Target, ribosome maturation factor RimM from a Marinimicrobia bacterium: MNSNSKHSLDNFIPIGKIIKPKGLKGEVKVFLYNTDSNSVKEDIDFFINSKKECFDSYKLERFYKTSKYHLLKFHDIDDRDKAFNICDKKLYVLREDLNGAKGTYLVDLIGFFVKDEFGKNCGKVIDVINLPTNNALLINCENKEIMIPIIDQFIKLFDYENELIVVKNSSVFLEEC

Starting design, a 63-residue minibinder: MSREEFRRRIRRLRRILERMFRRVIEEYEESLSEGGGDDFISPDIYYENILFYYDALEYLDRL

Here is the predicted structure of the unmutated complex.
């Protein structure tokens, strides 16, 4: 497991969050912010911020994609205990390994409309806030600003083609609308 | 960004987070006292949201 402190902090680009172990052999469930990007490739380095400003490097062994979630197996993460140690953390790649197309960066979400699963208007993204554990959407909903974490429990999908975010479990944070 | 603009931005974000943190705690406590039902929201959902606001506020206080 390698720490890569030679890279500037702004070169680590968050592409998702590792959710939980799957099985006993080191696989993990991941929530990817853009499922249509080719950000997950077997020939690039992946990074996890395990401590303040310390990024540990990982090589991908296997990637399995489904319509609902994605599984990753990293080299040297070969049991459930090791898998637990990387869960609930953001997953990064280097900026140089991304093509920069629309949808590559979380800031590309600024200006997107927000709706819940039932089609109810929940406002518009006005900013994306960088936070250590979860990045967040700052949303303006009828002159009230709300902030929600970018996590699987609240994000059903990012529709980059229609500039739309569909949220779920929204009654937890939209009650004041 | 100027130092003044940065501090103003931090105060704004902190106010938003404090309001939402207080609200989600109140809603969780209300859900417990109402005893659940068909529109029950799992405690894990409330916990995840509460933890997010707590961690975000703690981070902003250190800036």
């Amino acid at each position: 497991m390698n720490s890569n402190s030679k890279h500037s902090l702004d070169n680590f680009i968050p592409i998702g969050k590792i959710i939980k172990p799957k099985g006993l052999k080191g696989e993990v469930k991941v929530f990817l912010y853009n499922t249509d990007s080719n950000s997950v490739k077997e020939d690039i380095d992946f990074f996890i911020n395990s401590k303040k400003e310390c990024f540990d490097s990982y090589k991908l062994e296997r990637f399995y994609k489904t319509s609902k979630y994605h599984l990753l197996k990293f080299h040297d993460i070969d049991d459930r205990d090791k898998a637990f140690n990387i869960c609930d953390k953001k997953l990064y790649v280097l900026r140089e390994d991304l093509n920069g197309a629309k949808g590559t960066y979380l800031v590309d979400l600024i200006g997107f409309f927000v709706k819940d699963e039932f089609g109810k208007n929940c406002g518009k993204v006005i900013d994306v806030i960088n936070l250590p554990t979860n990045n967040a959407l700052l949303i303006n909903c009828e002159n009230k600003e709300i902030m929600i974490p970018i996590i699987d429990q609240f994000i059903k999908l990012f529709d980059y083609e229609n500039e739309l975010i569909v949220v779920k479990n929204s009654s937890v944070f939209l009650e004041e609308c | 960004m100027s130092r003044e603009e940065f501090r103003r931005r931090i105060r704004r974000l902190r106010r938003i987070l404090e309001r939402m943190f207080r609200r989600v705690i109140e809603e969780y406590e209300e859900s417990l006292s109402e005893g659940g039902g068909d529109d029950f929201i799992s405690p894990d959902i409330y916990y995840e949201n509460i933890l997010f606001y707590y961690d975000a506020l703690e981070y902003l206080d250190r800036l």

The site is a largely hydrophobic surface with acidic edges, formed by target strands around Ile129 and Glu145 to Pro149, nearby loops, and a helix carrying Val172 and Phe173. The binder's first helix lies over target Ile146 and Met147, with arginines reaching Asp127, Glu145 and Glu175. Its second helix covers target Leu131, Pro149 and Phe154. Below, residues numbered up to 63 are the binder's and all higher ones are the target's. Every structure and effect reported here is computed rather than measured.

M20F replaces Met20 in the first helix, which rests against target Ile146 and Phe173. Flag on M20F: a predicted affinity loss, so the starting design remains the running best. The binder adopts a different pose, with Phe20 against target Phe154 and Asn169. The rigid ring may not fit the space that the flexible methionine fills.

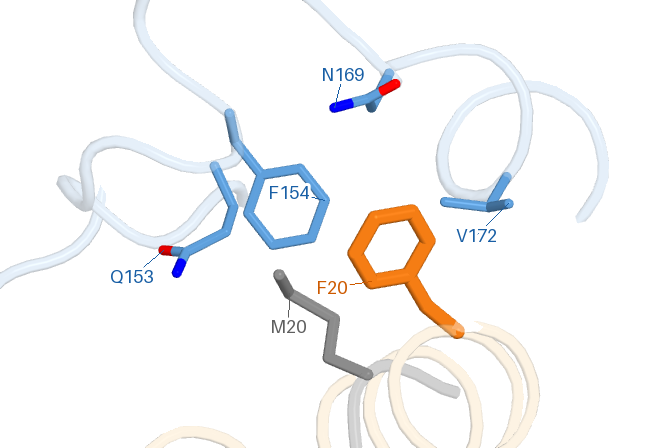
M20F with the old binder laid onto the new pose, showing the old side chain in gray, the new one in orange and target Gln153, Phe154, Asn169 and Val172 in blue. The close-ups each come from a single predicted structure, whose polar contacts are dashed; only those that persist from model to model count as bonds in the text.

R9Y changes Arg9, early in the first helix, which forms a salt bridge with target Asp127. The R9Y variant is predicted to bind the target better and becomes the running best. Tyr9 keeps the same partner through a hydrogen bond. Tyrosine has fewer rotatable bonds than arginine, so it may reach the aspartate at a smaller cost in flexibility.

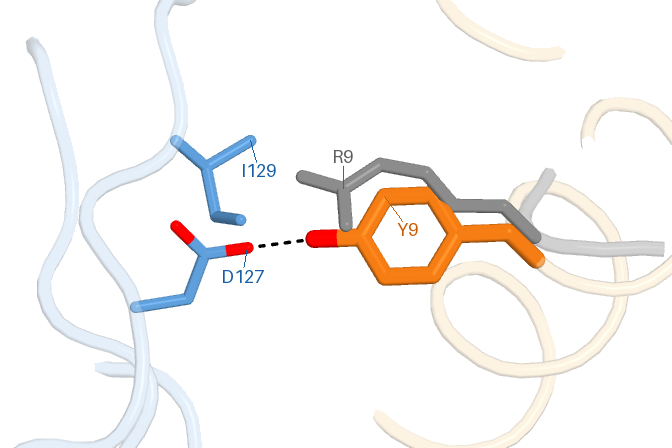
R9Y beside target Asp127 and Ile129.

F40P alters Phe40, in the loop between the binder's helices, which has no stable contact with the target. Binding-wise, the F40P variant is modelled as impaired, and it is dropped. Pro40 also stays off the target. Elsewhere, Glu27 meets target Val172 and Tyr53 meets Phe173, while Met20 leaves Met147 and Phe52 leaves Asn134. A stiffer loop may change how the helices sit in this design.

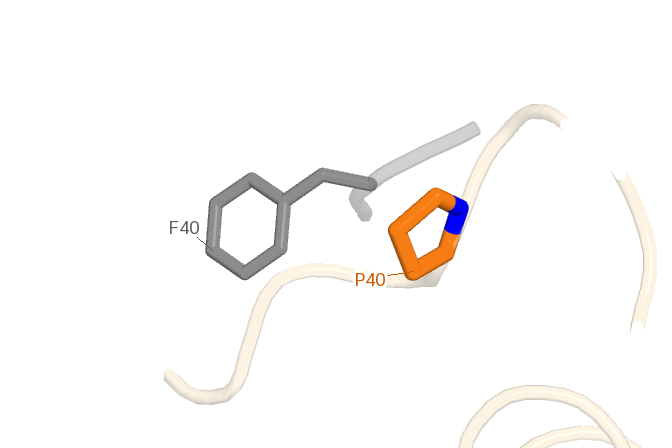
F40P, with no target residue close enough to draw.

M20F is next made alongside Tyr9, where Met20 touches target Ile146, Met147 and Phe173. After M20F, the binder is expected to show a large loss in affinity relative to the running best, so Met20 stays. The variant cannot be placed reliably on the target, which is again consistent with a ring fitting poorly here.

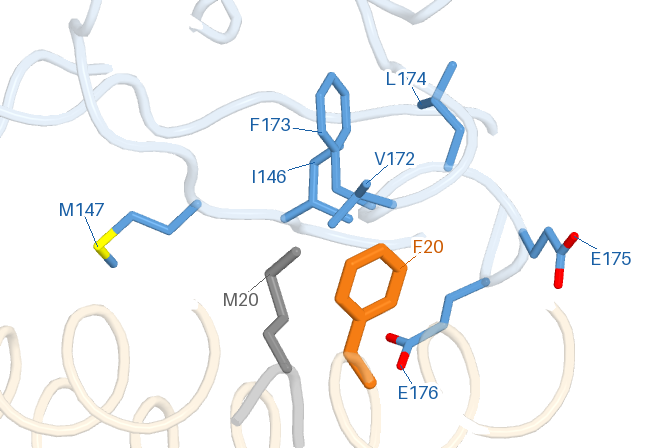
The M20F variant laid onto the earlier design's pose, near target Ile146, Met147 and Val172 to Glu176.

I45P replaces Ile45 in the second helix, which lies against target Gln153, Phe154 and Asn169. Flagging I45P: predicted to be far looser than the running best, and not kept. No dependable bound arrangement emerges. Proline lacks both isoleucine's branched shape and a backbone NH, so it probably gives up packing and may distort the helix too.

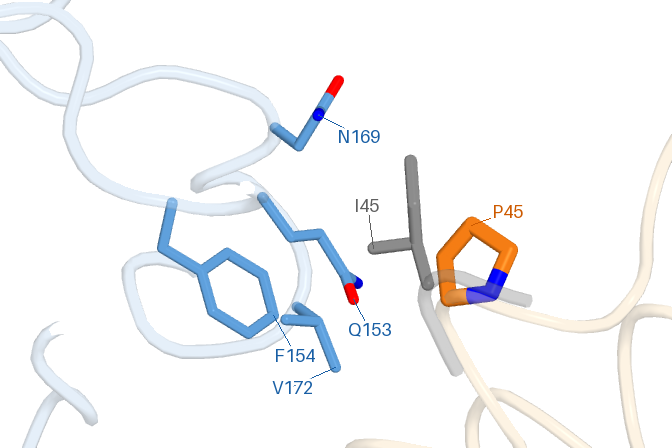
I45P near target Gln153, Phe154, Asn169 and Val172.

I16M changes Ile16 in the first helix, which sits on target Glu145 and Ile146. Flag on I16M: a large predicted affinity loss, leaving the running best as it is. The binder's position on the target becomes uncertain. Methionine is also hydrophobic, so the strand seems to need isoleucine's compact, branched shape as well.

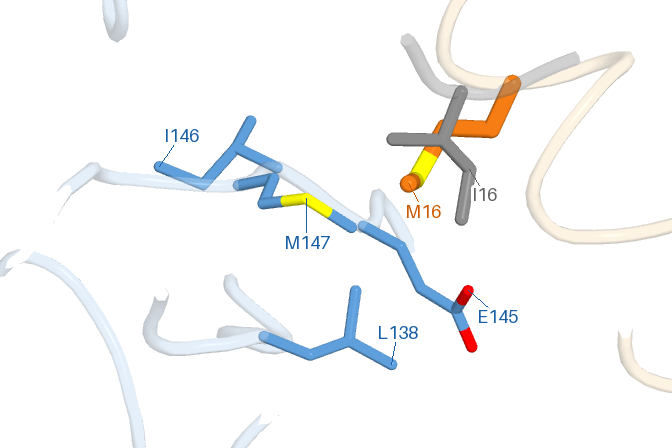
I16M beside target Leu138, Glu145, Ile146 and Met147.

L17I swaps the neighbouring Leu17, in contact with target Met147, for its isomer. The L17I variant is computed to bind the target worse and is set aside. Ile17 still touches Met147, so the contacts do not explain the loss. Branching closer to the backbone may suit this part of the helix less well.

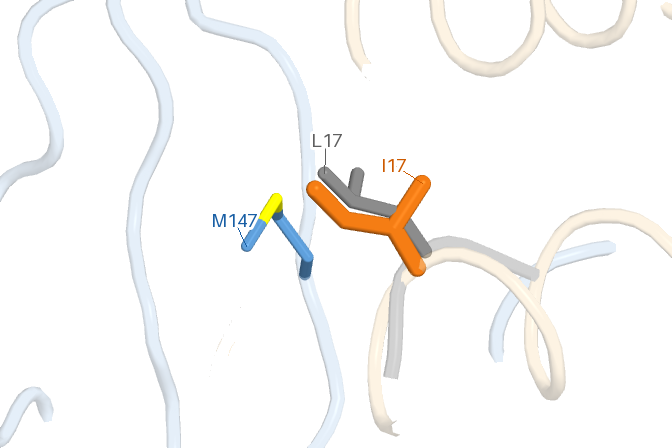
L17I next to target Met147.

I16A shortens Ile16, the side chain lying on target Glu145 and Ile146, to a methyl group. Binding-wise, the I16A variant is predicted to be severely impaired, and Ile16 is retained. The modelling finds no convincing way to seat the binder. With both a smaller and a longer side chain faring badly, a close fit to isoleucine is the likely explanation.

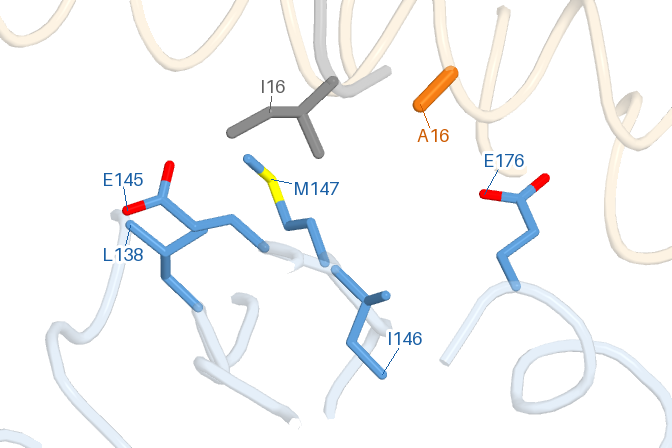
The I16A variant laid onto the earlier design's pose, near target Leu138, Glu145 to Met147 and Glu176.

E30R reverses the charge of Glu30, late in the first helix, which makes no lasting contact with the target. After E30R, the binder is expected to show a gain in affinity, and the substitution joins R9Y in the running best. Arg30 does not engage the target either, although Ile41 gains target Asn169 and Met20 loses Met147. These shifts offer no clear explanation, but a more positive binder may suit the site's acidic edges at a distance.

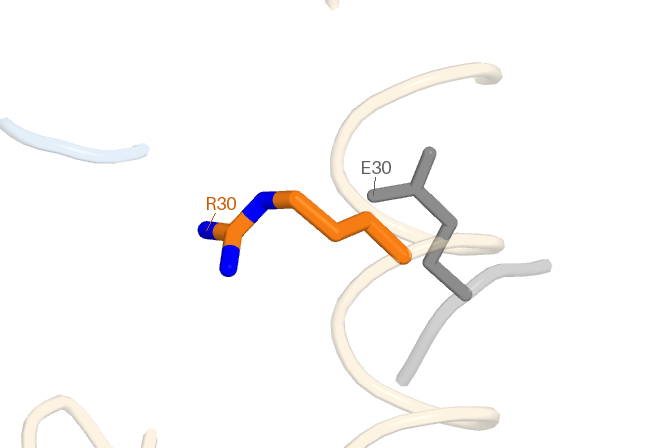
E30R, with no target residue near enough to be shown.

N49L replaces Asn49, a polar residue of the second helix that sits against target Phe154 and Val172. Flagging N49L: predicted to be tighter than the running best, and carried forward with R9Y/E30R. Leu49 keeps those partners and adds target Pro149 and Phe173, while Ile45 now reaches Val172. Leucine probably fills this hydrophobic patch without the cost of stripping water from an amide.

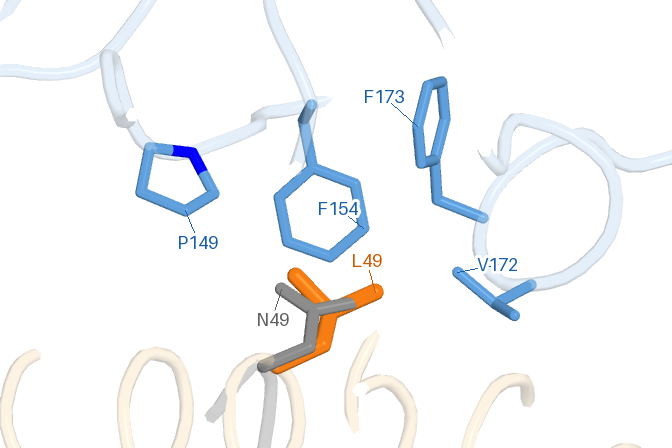
N49L among target Pro149, Phe154, Val172 and Phe173.

M20F is now made on R9Y/E30R/N49L, where Met20 contacts target Ile146 and Phe173. Flag on M20F: a large computed affinity loss, so the running best stands. Phe20 keeps the same partners, but Leu13 loses target Met147, Ile16 loses Ile146, and Arg23 loses its hydrogen bond to the Leu174 backbone. New contacts form from Arg23 to target Val172, Asp55 to Thr133 and Ala56 to Leu131. The ring seems to fit only at the expense of its neighbours in the first helix.

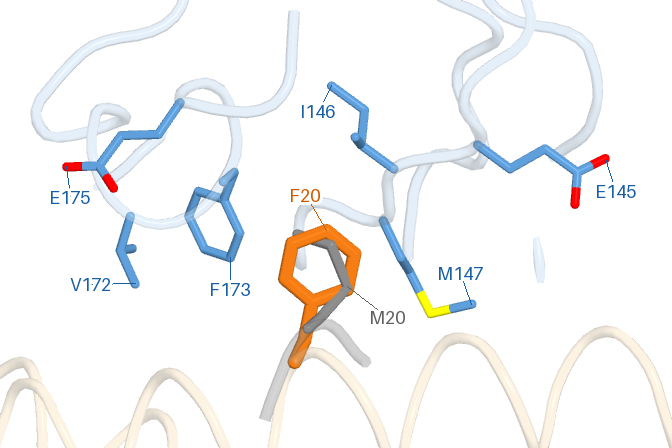
M20F near target Glu145 to Met147, Val172, Phe173 and Glu175.

F40P is made on the same running best, in which loop residue Phe40 still has no regular target partner. The F40P variant is predicted to bind the target about as well, and it is not adopted. Pro40 gains no partner either. The effect of proline here appears to depend on the rest of the binder.

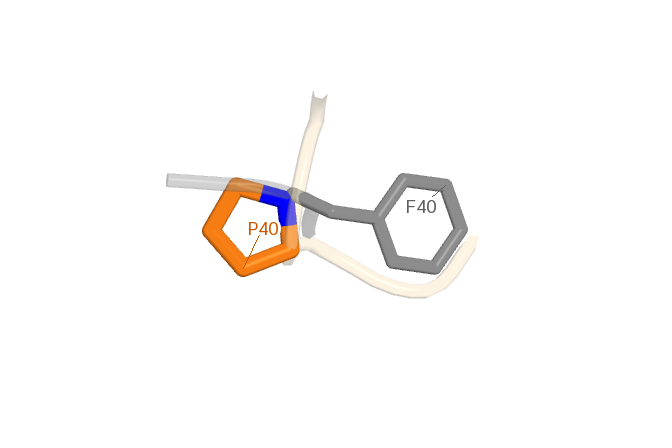
F40P, with no target residue within drawing range.

I45L moves the side-chain branch of Ile45, which now touches target Gln153, Phe154, Asn169 and Val172. Binding-wise, the I45L variant is modelled as impaired, so Ile45 stays. Leu45 loses Val172 and holds the others. Together with the proline result, this suggests that isoleucine's particular shape matters here.

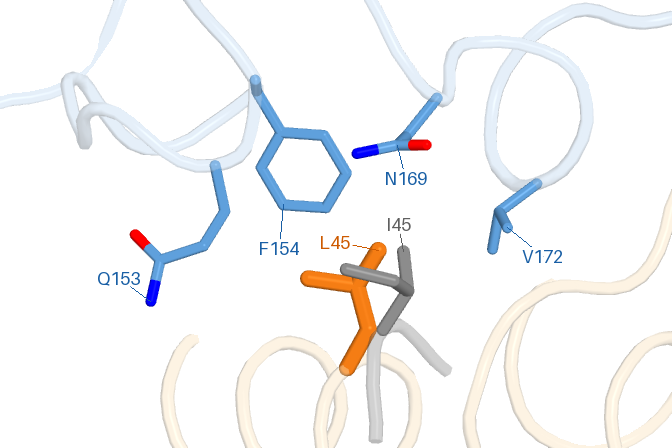
I45L beside target Gln153, Phe154, Asn169 and Val172.

M20I puts a branched side chain in place of Met20, which lies on target Ile146 and Phe173. After M20I, the binder is expected to show a large loss in affinity relative to the running best, and the variant is discarded. Ile20 keeps those partners and adds target Met147. Leu13 gains target Leu138, Val24 gains Val172, and Glu48 trades its contact with Ile151 for a hydrogen bond to Gln153, while Ile45 loses Gln153 and Val172. Like phenylalanine, isoleucine may be too rigid to let both helices settle as they do with methionine.

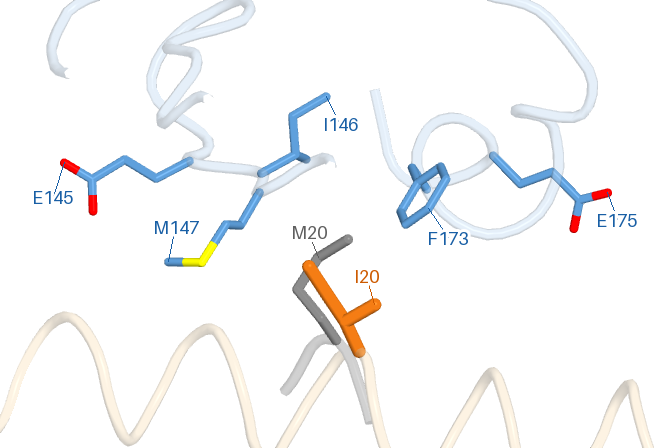
M20I near target Glu145 to Met147, Phe173 and Glu175.

R14I replaces Arg14, a first-helix residue with no persistent target contact. Flagging R14I: predicted to be far looser than the running best, and not kept. Ile14 does not engage the target, yet the pose shifts. Met1 meets target Lys144, and Phe6 meets Leu138 and Glu145. Tyr9 loses its hydrogen bond to target Asp127, Arg12 its salt bridge with Glu145, and Leu13 its contact with Ile129. Those losses could account for the result, though the contacts do not show why the binder moves.

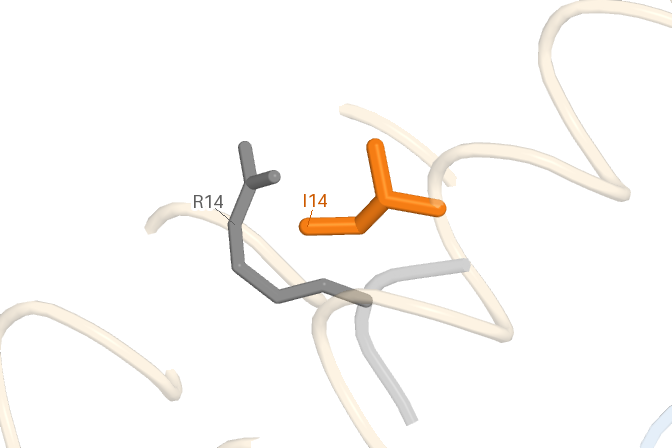
R14I with the old binder laid onto the new pose and no target residue close enough to draw.

E27L changes Glu27 in the first helix, which only grazes target Ser171. Flag on E27L: little or no predicted change in affinity, so Glu27 is retained. Leu27 rests on target Val172, while Arg23 loses its hydrogen bond to the target's Leu174 backbone. The gain and the loss may roughly cancel.

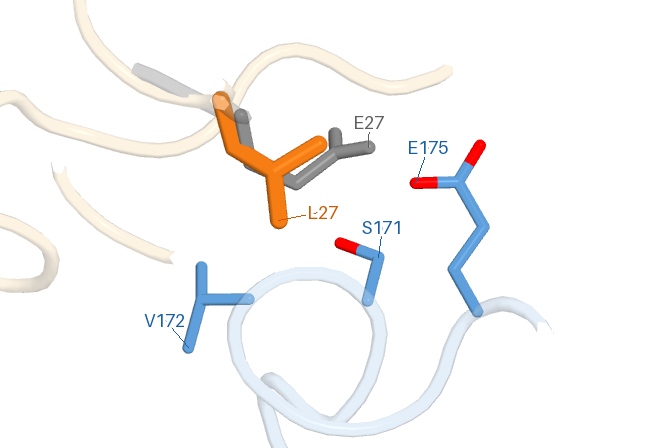
E27L beside target Ser171, Val172 and Glu175.

The best design overall is R9Y/E30R/N49L, which has a confidently modelled interface and is predicted to bind far better than the start.

Final design: MSREEFRRYIRRLRRILERMFRRVIEEYERSLSEGGGDDFISPDIYYELILFYYDALEYLDRL

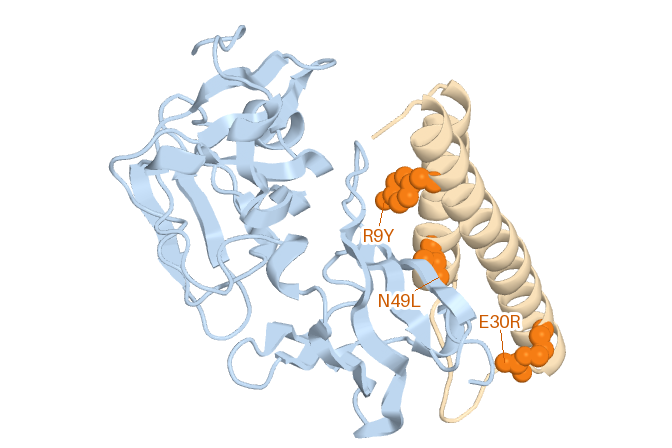
The whole final complex, with the target in pale blue, the binder in pale orange and the R9Y/E30R/N49L side chains as orange spheres.

The predictions favor a binder with a closely fitted hydrophobic centre. On the first helix, Leu13, Ile16, Leu17 and Met20 cover the target strand around Ile146 and Met147, with isoleucine preferred at 16, leucine at 17 and flexible methionine at 20. On the second, Ile45 and a nonpolar Leu49 suit the patch around target Phe154 and Val172. Aromatic Phe52 and Tyr59 extend the interface to target Leu131, and Tyr53 hydrogen bonds to the Met147 backbone, though no variant tests these positions.

At the rim, the predictions favor hydrogen-bond donors and positive charge: Tyr9 for target Asp127, Arg12 for Glu145, Arg19 for Glu175 and the Glu145 backbone, and Arg23 for the Leu174 backbone. Arginine is also preferred at binder positions 14 and 30, without direct contact. The substitutions to avoid are phenylalanine or isoleucine at 20, methionine or alanine at 16, proline or leucine at 45, and isoleucine at 14 or 17. In the centre of this site, even exchanging one hydrophobic side chain for a similar one can cost predicted affinity.